Designing a minibinder against acyl-CoA thioesterase

Our target is acyl-CoA thioesterase, with this sequence: MSARELTLQFLAEPADVNFGGKVHGGMVMKWIDQAGYACAAGWCGGYAVTVYVGGIRFLRPIQIGQLVEVHAKVIHTGTTSMHLAVDVYSRHPTDPERRKTTHCIIIFVAMDEQGKPTPVPQWQPVSENDLQLQQYAKKLMALREELDKEMRQHM

Our starting minibinder has this sequence: GENEALVEMMEIFEKNPDEDGLEEMEKLEEKYSPEEFKKAVKDFKEVHERFMEKIEKIFSDYGDDDPEEMSEEFNKIYIRAFYKFIEEVKKQ

In silico complex, binder last:
Amino acid sequence: MSARELTLQFLAEPADVNFGGKVHGGMVMKWIDQAGYACAAGWCGGYAVTVYVGGIRFLRPIQIGQLVEVHAKVIHTGTTSMHLAVDVYSRHPTDPERRKTTHCIIIFVAMDEQGKPTPVPQWQPVSENDLQLQQYAKKLMALREELDKEMRQHM
Amino acid sequence: GENEALVEMMEIFEKNPDEDGLEEMEKLEEKYSPEEFKKAVKDFKEVHERFMEKIEKIFSDYGDDDPEEMSEEFNKIYIRAFYKFIEEVKKQ
């Protein structure tokens, strides 16, 4: 069964932290890319490459020893692209409730063995929440297109 | 320049992944020699991974200090970093 979503779980380790004993943002991004890749590759059945990261919201810090959960799911598909919402949660292992720490949109493009983009299975929203997530992904793309145009004019 | 095909390929993947990348890649393949295009395809994954590592480092600098500001400014930071990185690739 092709999986729309995937979750990774692990403990935050001392090597993951910054000066204050909190997991630094770069490590969180690496986790997001790893979970996103696993989800995207599972969806398309092959290799995929990250082409954009956006819509990131850092909500709470992650401490050493907390159990981290990284949840990725497809929220929109283009012809060769997969847009994933990735939510990161953490909790102390003895705490029954997790808390969201980060939200991100990450885009992958499927590639064939020759390195060219290849079509992906199309995903359609089922719930009202899924429809809202798809609309958010589309709005984010429109925003990045406008920013790209502005940056080209000033290069 | 030496890396023009690679740069255009990176831009195709970056700007609008909802469009059919196959058509844009076919146009790129016609624009450059077979040797130039093959080189760009071969190099693309590695160069893009290097760009993502730069983005990772930027996040490390902005970490948890001001999560709301980072969230609001991320698209600008990402796009700026991308075009700065493109200029580096052009010089190689």
């Amino acid at each position: 069964m092709s999986a729309r979503e995937l979750t990774l779980q692990f403990l935050a380790e001392p090597a993951d932290v910054n000066f204050g004993g909190k997991v630094h943002g770069g490590m969180v991004m690496k986790w997001i890319d790893q979970a996103g890749y696993a989800c995207a590759a599972g969806w398309c059945g092959g290799y995929a490459v990250t082409v954009y990261v956006g819509g990131i919201r850092f909500l709470r810090p992650i401490q050493i020893g907390q159990l981290v959960e990284v949840h990725a799911k497809v929220i929109h598909t283009g012809t060769t692209s997969m847009h994933l919402a990735v939510d990161v949660y953490s909790r102390h292992p003895t705490d029954p409730e997790r808390r969201k720490t980060t939200h991100c949109i990450i885009i992958f493009v499927a590639m064939d063995e020759q390195g060219k983009p290849t079509p992906v299975p199309q995903w359609q929203p089922v719930s009202e929440n899924d429809l809202q997530l798809q609309q958010y992904a589309k709005k984010l793309m429109a925003l990045r297109e406008e920013l790209d145009k502005e940056m080209r004019q000033h290069m | 320049g030496e890396n023009e095909a690679l740069v255009e390929m990176m831009e195709i993947f970056e700007k609008n992944p909802d469009e059919d990348g196959l058509e844009e890649m076919e146009k790129l393949e016609e624009k450059y020699s077979p040797e130039e295009f093959k080189k760009a395809v071969k190099d693309f994954k590695e160069v893009h991974e290097r760009f993502m590592e730069k983005i990772e480092k930027i996040f490390s600098d902005y970490g948890d200090d001001d999560p709301e500001e980072m969230s609001e400014e991320f698209n600008k930071i990402y796009i700026r970093a991308f075009y700065k990185f493109i200029e580096e690739v052009k010089k190689q």

Every structure and effect described here is a computed prediction, not a measurement.

1. If you change Ile79 to Phe in this binder, predicted binding stays about where it is. The isoleucine, on helix 4, rests against the target's Leu147 and Met151, and the larger ring also reaches Tyr52, Arg144 and Asp148. But binder residues 16 and 17 lose hydrogen bonds, which may cancel the benefit. The starting design remains the running best.

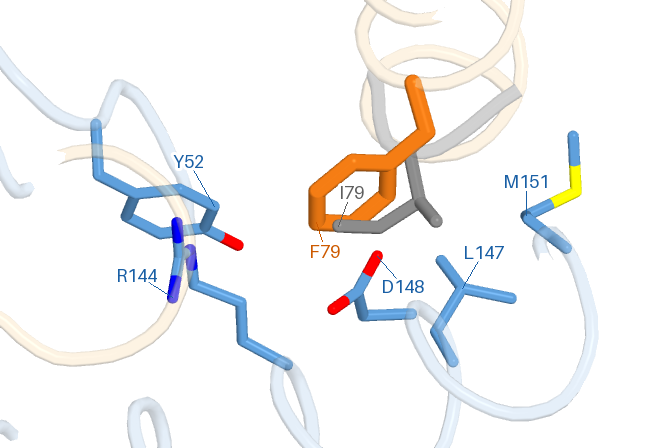
Ile79 to Phe beside target Tyr52, Leu147 and Met151, with the old side chain gray, the new one orange and target residues blue. These views use one predicted model apiece and draw its polar contacts as dashes; the text follows the consensus of the predictions, so the two can differ.

2. After Phe13 to Ile, the binder shows a predicted gain in affinity over the running best. On helix 1, the phenylalanine touches the target's Val51, Val109, Met111 and Pro117, while isoleucine keeps only Val109 and Met111. The contacts alone don't explain the gain, though a compact, branched side chain may fit this hydrophobic patch more comfortably. We keep Ile13.

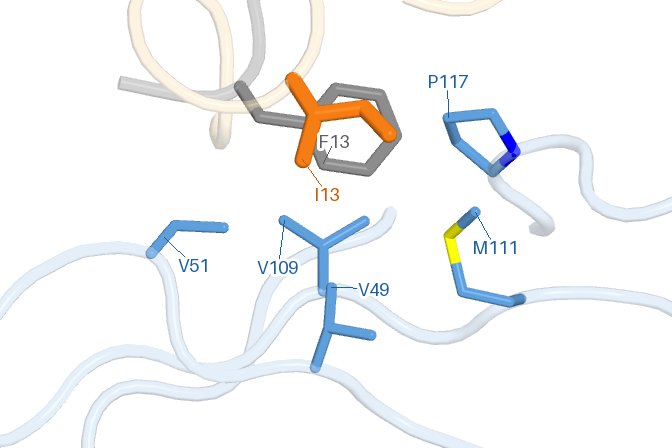
Phe13 to Ile, with target Val51, Val109, Met111 and Pro117.

3. Under Glu29 to Lys, the modelled interface becomes neither stronger nor weaker. Reversing this charge on helix 2 breaks a salt bridge to the target's Lys116, and the new lysine only grazes Gln114. The binder's Glu26 takes over the bridge, which probably compensates. We stay with Glu29.

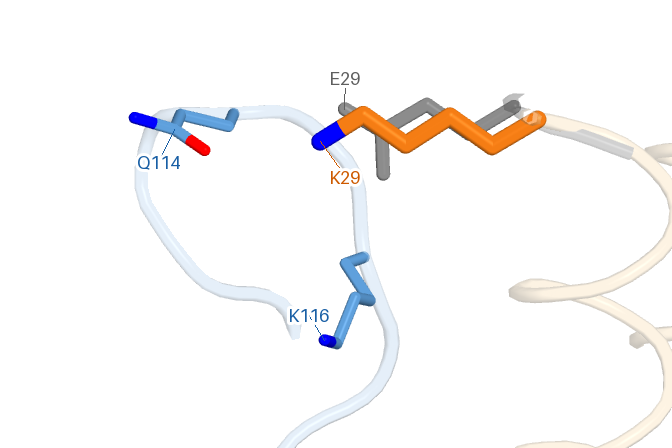
Glu29 to Lys, with target Gln114 and Lys116.

4. The thing to know about Glu14 to Arg is that it leaves the predicted interaction about as strong as before. This helix 1 residue trades a salt bridge with the target's Arg144 for one with Asp148, keeping its backbone hydrogen bond to Arg144. The target offers both charges here, so either sign can apparently find a partner. The running best is unchanged.

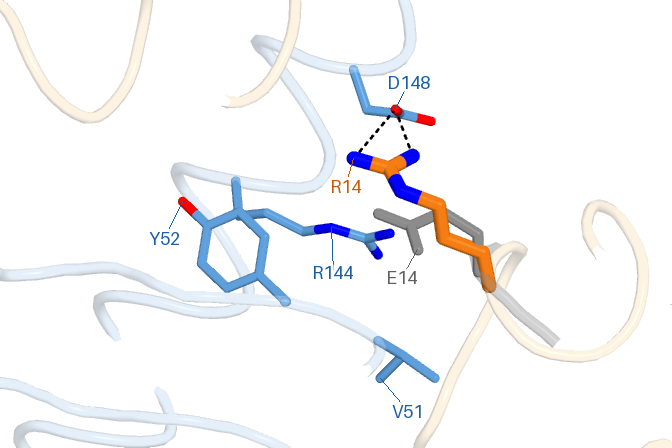
Glu14 to Arg, with target Arg144 and Asp148.

5. If you change Asp18 to Gly and Glu29 to Leu, predicted binding goes down. Glycine cannot make the aspartate's hydrogen bonds to the target's Ser81 and His83, and leucine lies against the target's Lys116 without pairing with its charge. The whole binder also shifts on the target. Either replacement could be responsible, and we keep neither.

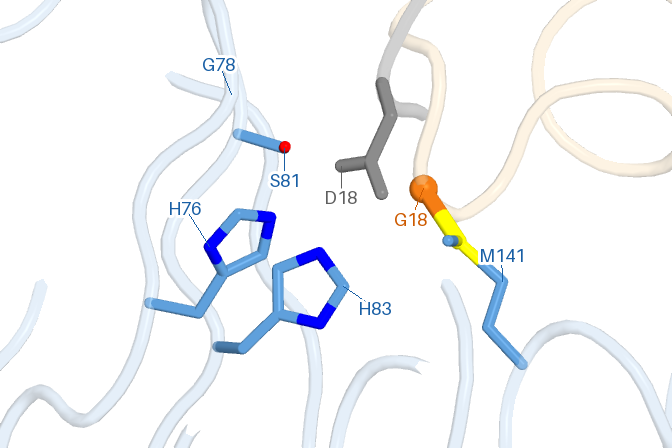
Asp18 to Gly, with target Ser81 and His83.

6. After Glu19 to Tyr, Phe74 to Asn, Asn75 to Lys and Tyr83 to Gln, the binder shows a large loss in predicted affinity. It cannot be placed reliably, so we can reason only from the old contacts. Binder residues 19 and 75 hardly meet the target, but on helix 4 Phe74 covers the target's Val53 and Ile56, and Tyr83 hydrogen bonds to its Asp148 and Arg152. Losing those rings is a plausible cause. We drop the variant.

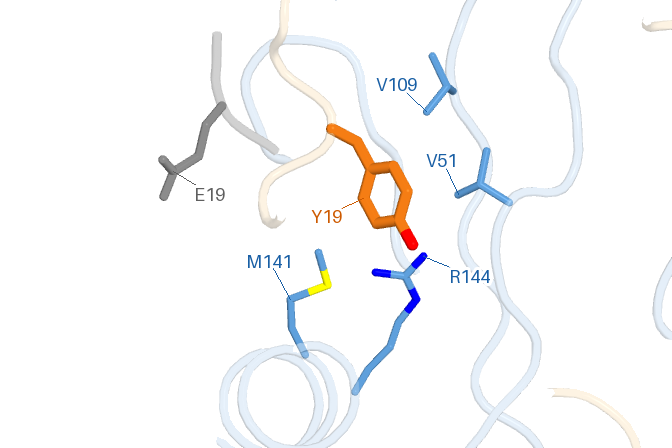
Glu19 to Tyr, overlaid on the earlier design's pose, with target Val51, Val109, Met141 and Arg144.

7. Under Asp18 to Val, Asp64 to Asn and Ile79 to His, the modelled interface becomes weaker. Valine gives up the hydrogen bonds to the target's Ser81 and His83, while binder loop residue 64 has little contact to lose. Histidine still meets the target's Leu147 and Met151 but no longer Tyr52, and its polar ring may suit that greasy surface poorly. We can't separate these effects, and the running best stands.

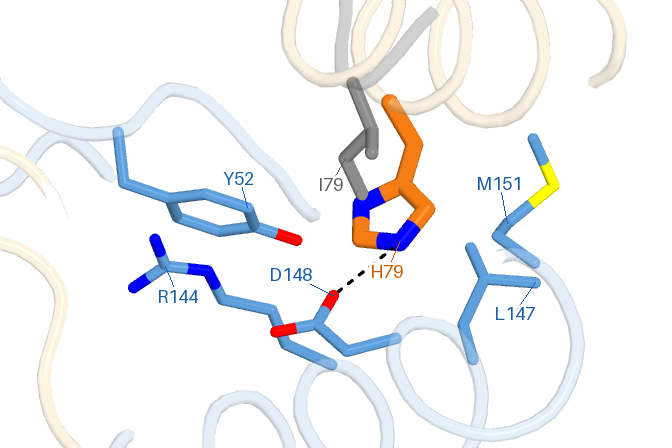
Ile79 to His, with target Tyr52, Leu147 and Met151.

8. The thing to know about Leu22 to Ser with Met25 to Asp is that the pair greatly weakens the predicted interaction, leaving no trustworthy bound structure. In the running best, both helix 2 residues lean on the target's Pro117, with the leucine also reaching Thr80 and Pro119, and the methionine Lys116. Making both polar at once probably strips too much hydrophobic cover from that target loop. We discard the variant.

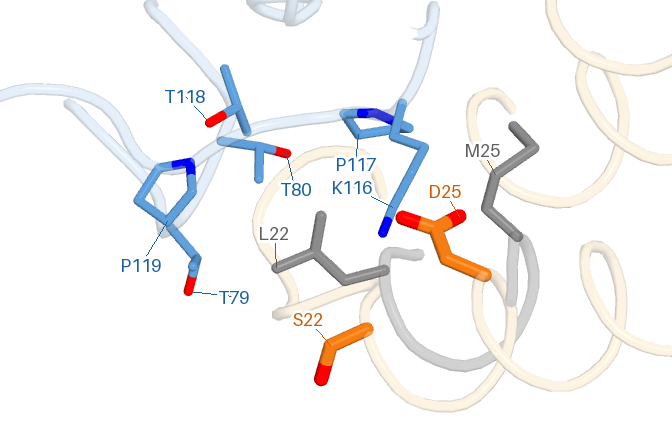
Leu22 to Ser and Met25 to Asp, with target Thr80, Lys116, Pro117 and Pro119.

9. If you change Glu56 to Arg, Glu68 to Asp, Met70 to Phe and Ile79 to Phe, predicted binding goes up. On helix 3, the arginine keeps contact with the target's Lys30, adds Gly26 and Met29, and forms a salt bridge with Asp33. In the binder's following loop, Asp68 pairs with target Arg57, and Phe70 takes the methionine's place against target Phe58. Phe79 spreads over the target's Arg144, Asp148 and Met151. Since it makes no clear difference alone in variant 1, the new salt bridges may matter, but nothing isolates them. All four replacements go forward.

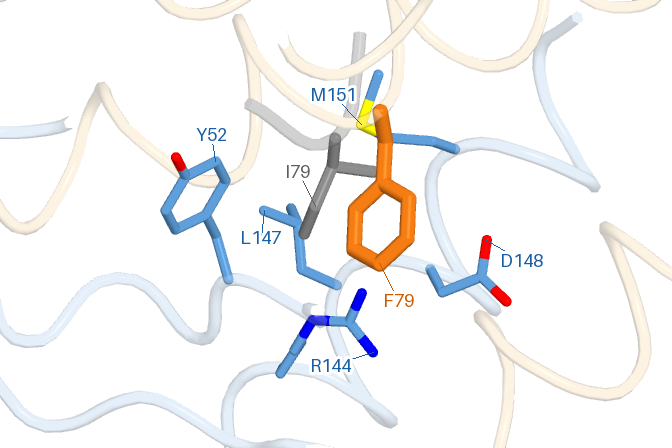
Ile79 to Phe, with target Arg144, Asp148 and Met151.

10. After Pro17 to Ala, Leu22 to Ser and Ser60 to Asp, the binder is expected to gain affinity over the running best. The alanine stays against the target's Ile107, and its backbone hydrogen bonds to His83 as well as Ser81, while the binder's Asp18 lets go of both. On helix 3, Asp60 bonds to the backbone of target Gly26. Ser22 has no lasting contact, but the binder's Asn16 picks up target Thr80 and Pro117. So Leu22 is dispensable in this setting, which hints that losing Met25 matters in variant 8. We keep all three.

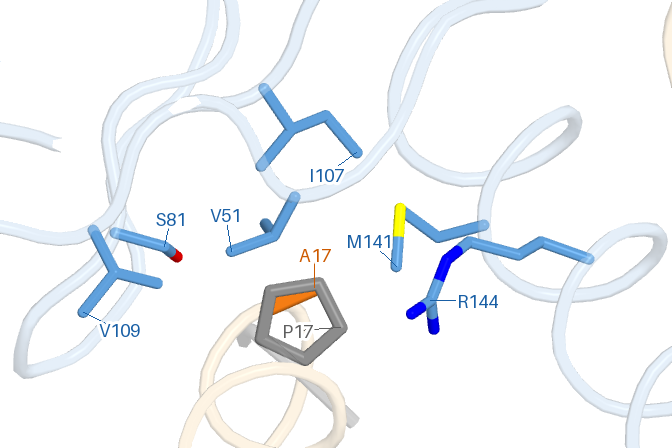
Pro17 to Ala, with target Ser81, Ile107 and Met141.

11. Under Glu14 to Ala and Arg80 to Lys, the modelled interface becomes stronger. Alanine surrenders the salt bridge and backbone hydrogen bond to the target's Arg144, but also removes a negative charge from beside Asp148. Lysine touches the target's Met151 just as arginine does. Elsewhere, the binder's Lys15 no longer crowds target Arg152, and its Asp64 and Asp66 pair with target Lys22 and Arg57. Better charge matching overall may explain the gain. This becomes the running best.

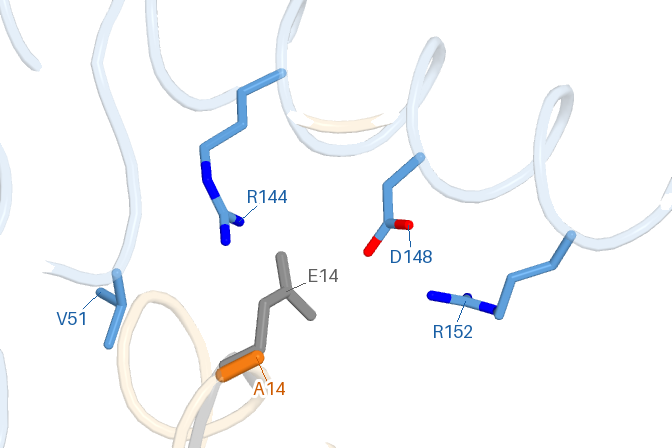
Glu14 to Ala, with target Val51, Arg144 and Asp148.

12. The thing to know about Ala14 to Asn, Arg56 to Val, Phe59 to Tyr and Lys80 to Arg is that together they weaken the predicted interaction. The local contacts don't tell us why: asparagine adds hydrogen bonds to the target's Arg144, and the other three keep their partners. The cost may lie at the binder's Asn16, which loses target Thr80, Val109 and Pro117. We keep none of these.

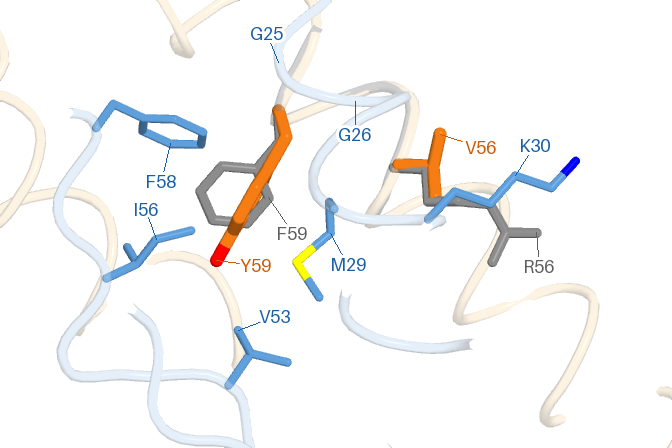
Phe59 to Tyr and Arg56 to Val, with target Gly26, Met29, Lys30, Ile56 and Phe58.

13. If you change His48 to Lys and Tyr62 to Glu, predicted binding goes down. The histidine, on helix 3, lies across the target's Val49 and Thr50 and hydrogen bonds to the backbone of Thr50. Lysine keeps that bond but misses Val49, suggesting that the ring's shape counts. Glu62 makes no lasting contact, and the nearby binder residue Asp66 loses target Arg57, Phe58 and Leu59, so either site could be to blame. The running best stands.

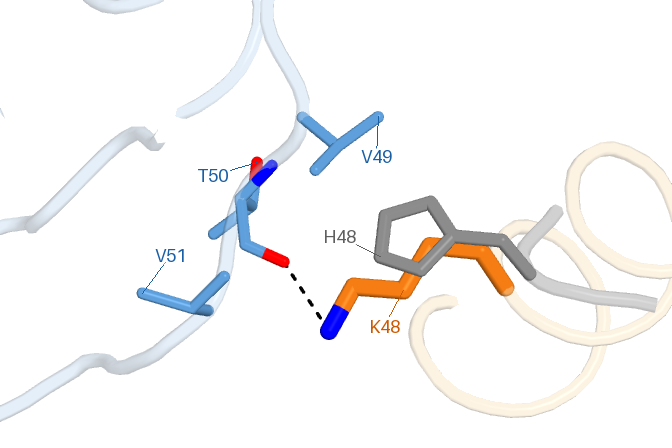
His48 to Lys, with target Val49, Thr50 and Val51.

14. After Glu26 to Asp, His48 to Asn and Gly63 to Asp, the binder shows a large predicted loss in affinity. Asparagine preserves the hydrogen bond to the target's Thr50 backbone but loses the packing against Val49 and Thr50. Asp63 finds no steady partner and may strain a binder loop that needs glycine's flexibility. A new salt bridge from Asp26 to target Lys116 doesn't rescue the variant, and we set it aside.

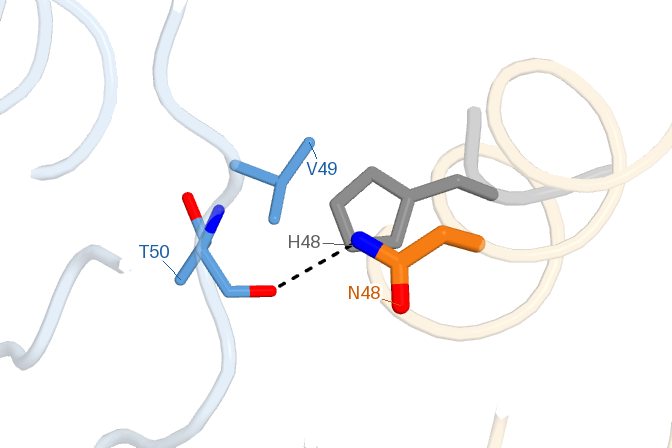
His48 to Asn, with target Val49 and Thr50.

15. Under His48 to Asn, Asp61 to Lys, Gly63 to Asp and Asn75 to Asp, the modelled interface becomes weaker. Binder position 48 again loses its packing, while 61 and 63 have little or no contact. In the running best, Asn75 on helix 4 now hydrogen bonds to the target's Tyr52 and the backbone of Gly55, and touches Leu143. Aspartate keeps only a bond to Tyr52, perhaps because it lacks the amide's hydrogen bond donor. Nothing is carried forward.

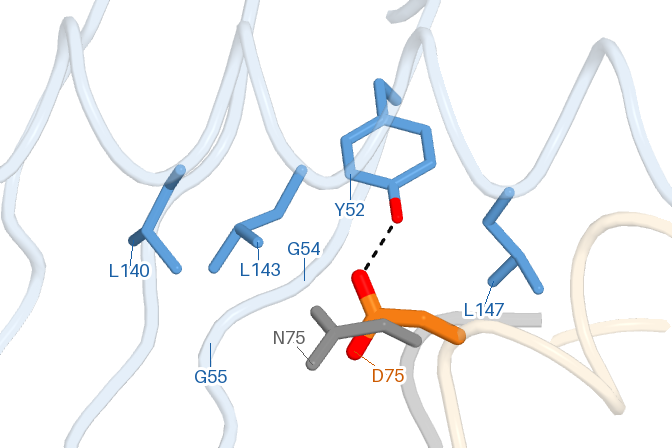
Asn75 to Asp, with target Tyr52, Gly55 and Leu143.

16. The thing to know about Glu26 to Asp, Gly63 to Asp and Asn75 to Ser is that they are expected to weaken the interaction. Asp26 again pairs with target Lys116, and Asp63 merely brushes target Asn18. Serine bonds to the target's Tyr52 but seems too short for Gly55 and Leu143. The binder's loop also loses its salt bridges to target Lys22 and Arg57. We keep the running best.

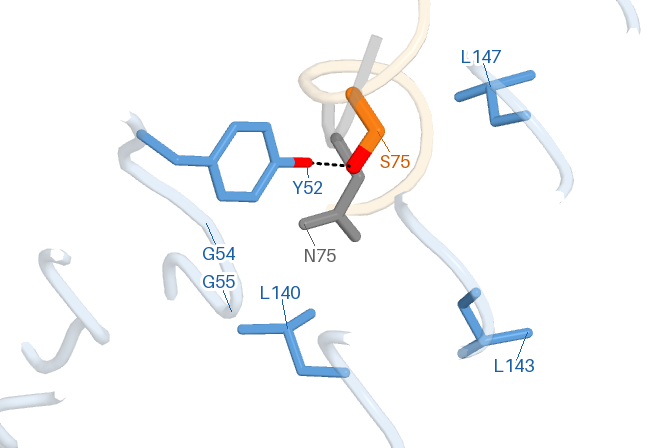
Asn75 to Ser, with target Tyr52, Gly55 and Leu143.

17. If you change just Gly63 to Asp and Asn75 to Ser, predicted binding also goes down, so the previous loss doesn't require Asp26. Serine again holds only the target's Tyr52, and the binder's Asp66 comes away from target Arg57, Phe58 and Leu59. Every variant carrying Asp63 fares worse, but each also alters His48 or Asn75, so we can't single it out. Neither replacement is kept.

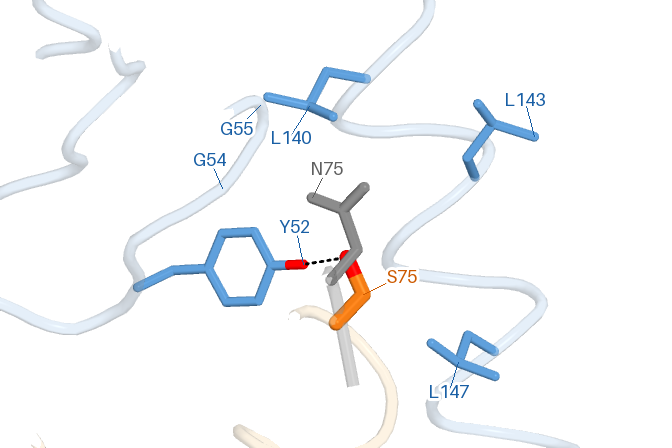
Asn75 to Ser, with target Tyr52, Gly54, Gly55 and Leu143.

The best design overall is variant 11, which is predicted to bind far better than the start. It carries Phe13 to Ile, Glu14 to Ala, Pro17 to Ala, Leu22 to Ser, Glu56 to Arg, Ser60 to Asp, Glu68 to Asp, Met70 to Phe, Ile79 to Phe and Arg80 to Lys.

Here is its sequence: GENEALVEMMEIIAKNADEDGSEEMEKLEEKYSPEEFKKAVKDFKEVHERFMEKIRKIFDDYGDDDPDEFSEEFNKIYFKAFYKFIEEVKKQ

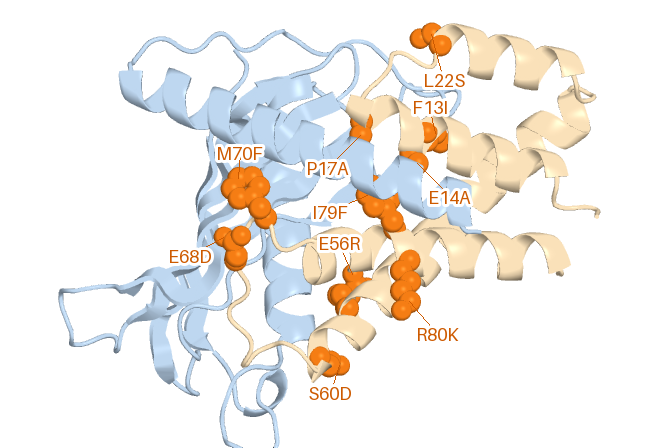
The final complex, with the target pale blue, the binder pale orange and side chains that differ from the start as orange spheres.

So what does this target want? The predictions favor hydrophobic cover for its strands and the neighboring loop: a compact isoleucine at binder position 13 against target Val109 and Met111, and methionine at 25 against target Pro117. Along the target helix that bears Leu147 and Met151, the best design places the rings of Phe79 and Tyr83, and its Phe70 ends up against target Tyr136 and Leu140.

The predictions also favor side chains that both pack and hydrogen bond to the target's backbone, as the binder's His48, Asp60, Asn75 and Tyr78 do. Acidic binder residues meet the target's positive charges: Glu29 at Lys116, Asp18 at Arg144, Asp64 at Lys22, and Asp66 and Glu69 at Arg57. At binder position 14, a small neutral side chain is enough.

What to avoid is less certain, because every loss involves several replacements. Still, the predictions argue against making binder positions 22 and 25 polar together, removing the rings at 74 and 83, replacing His48 or Asn75 with side chains that keep a hydrogen bond but lose the packing, and putting aspartate in place of Gly63.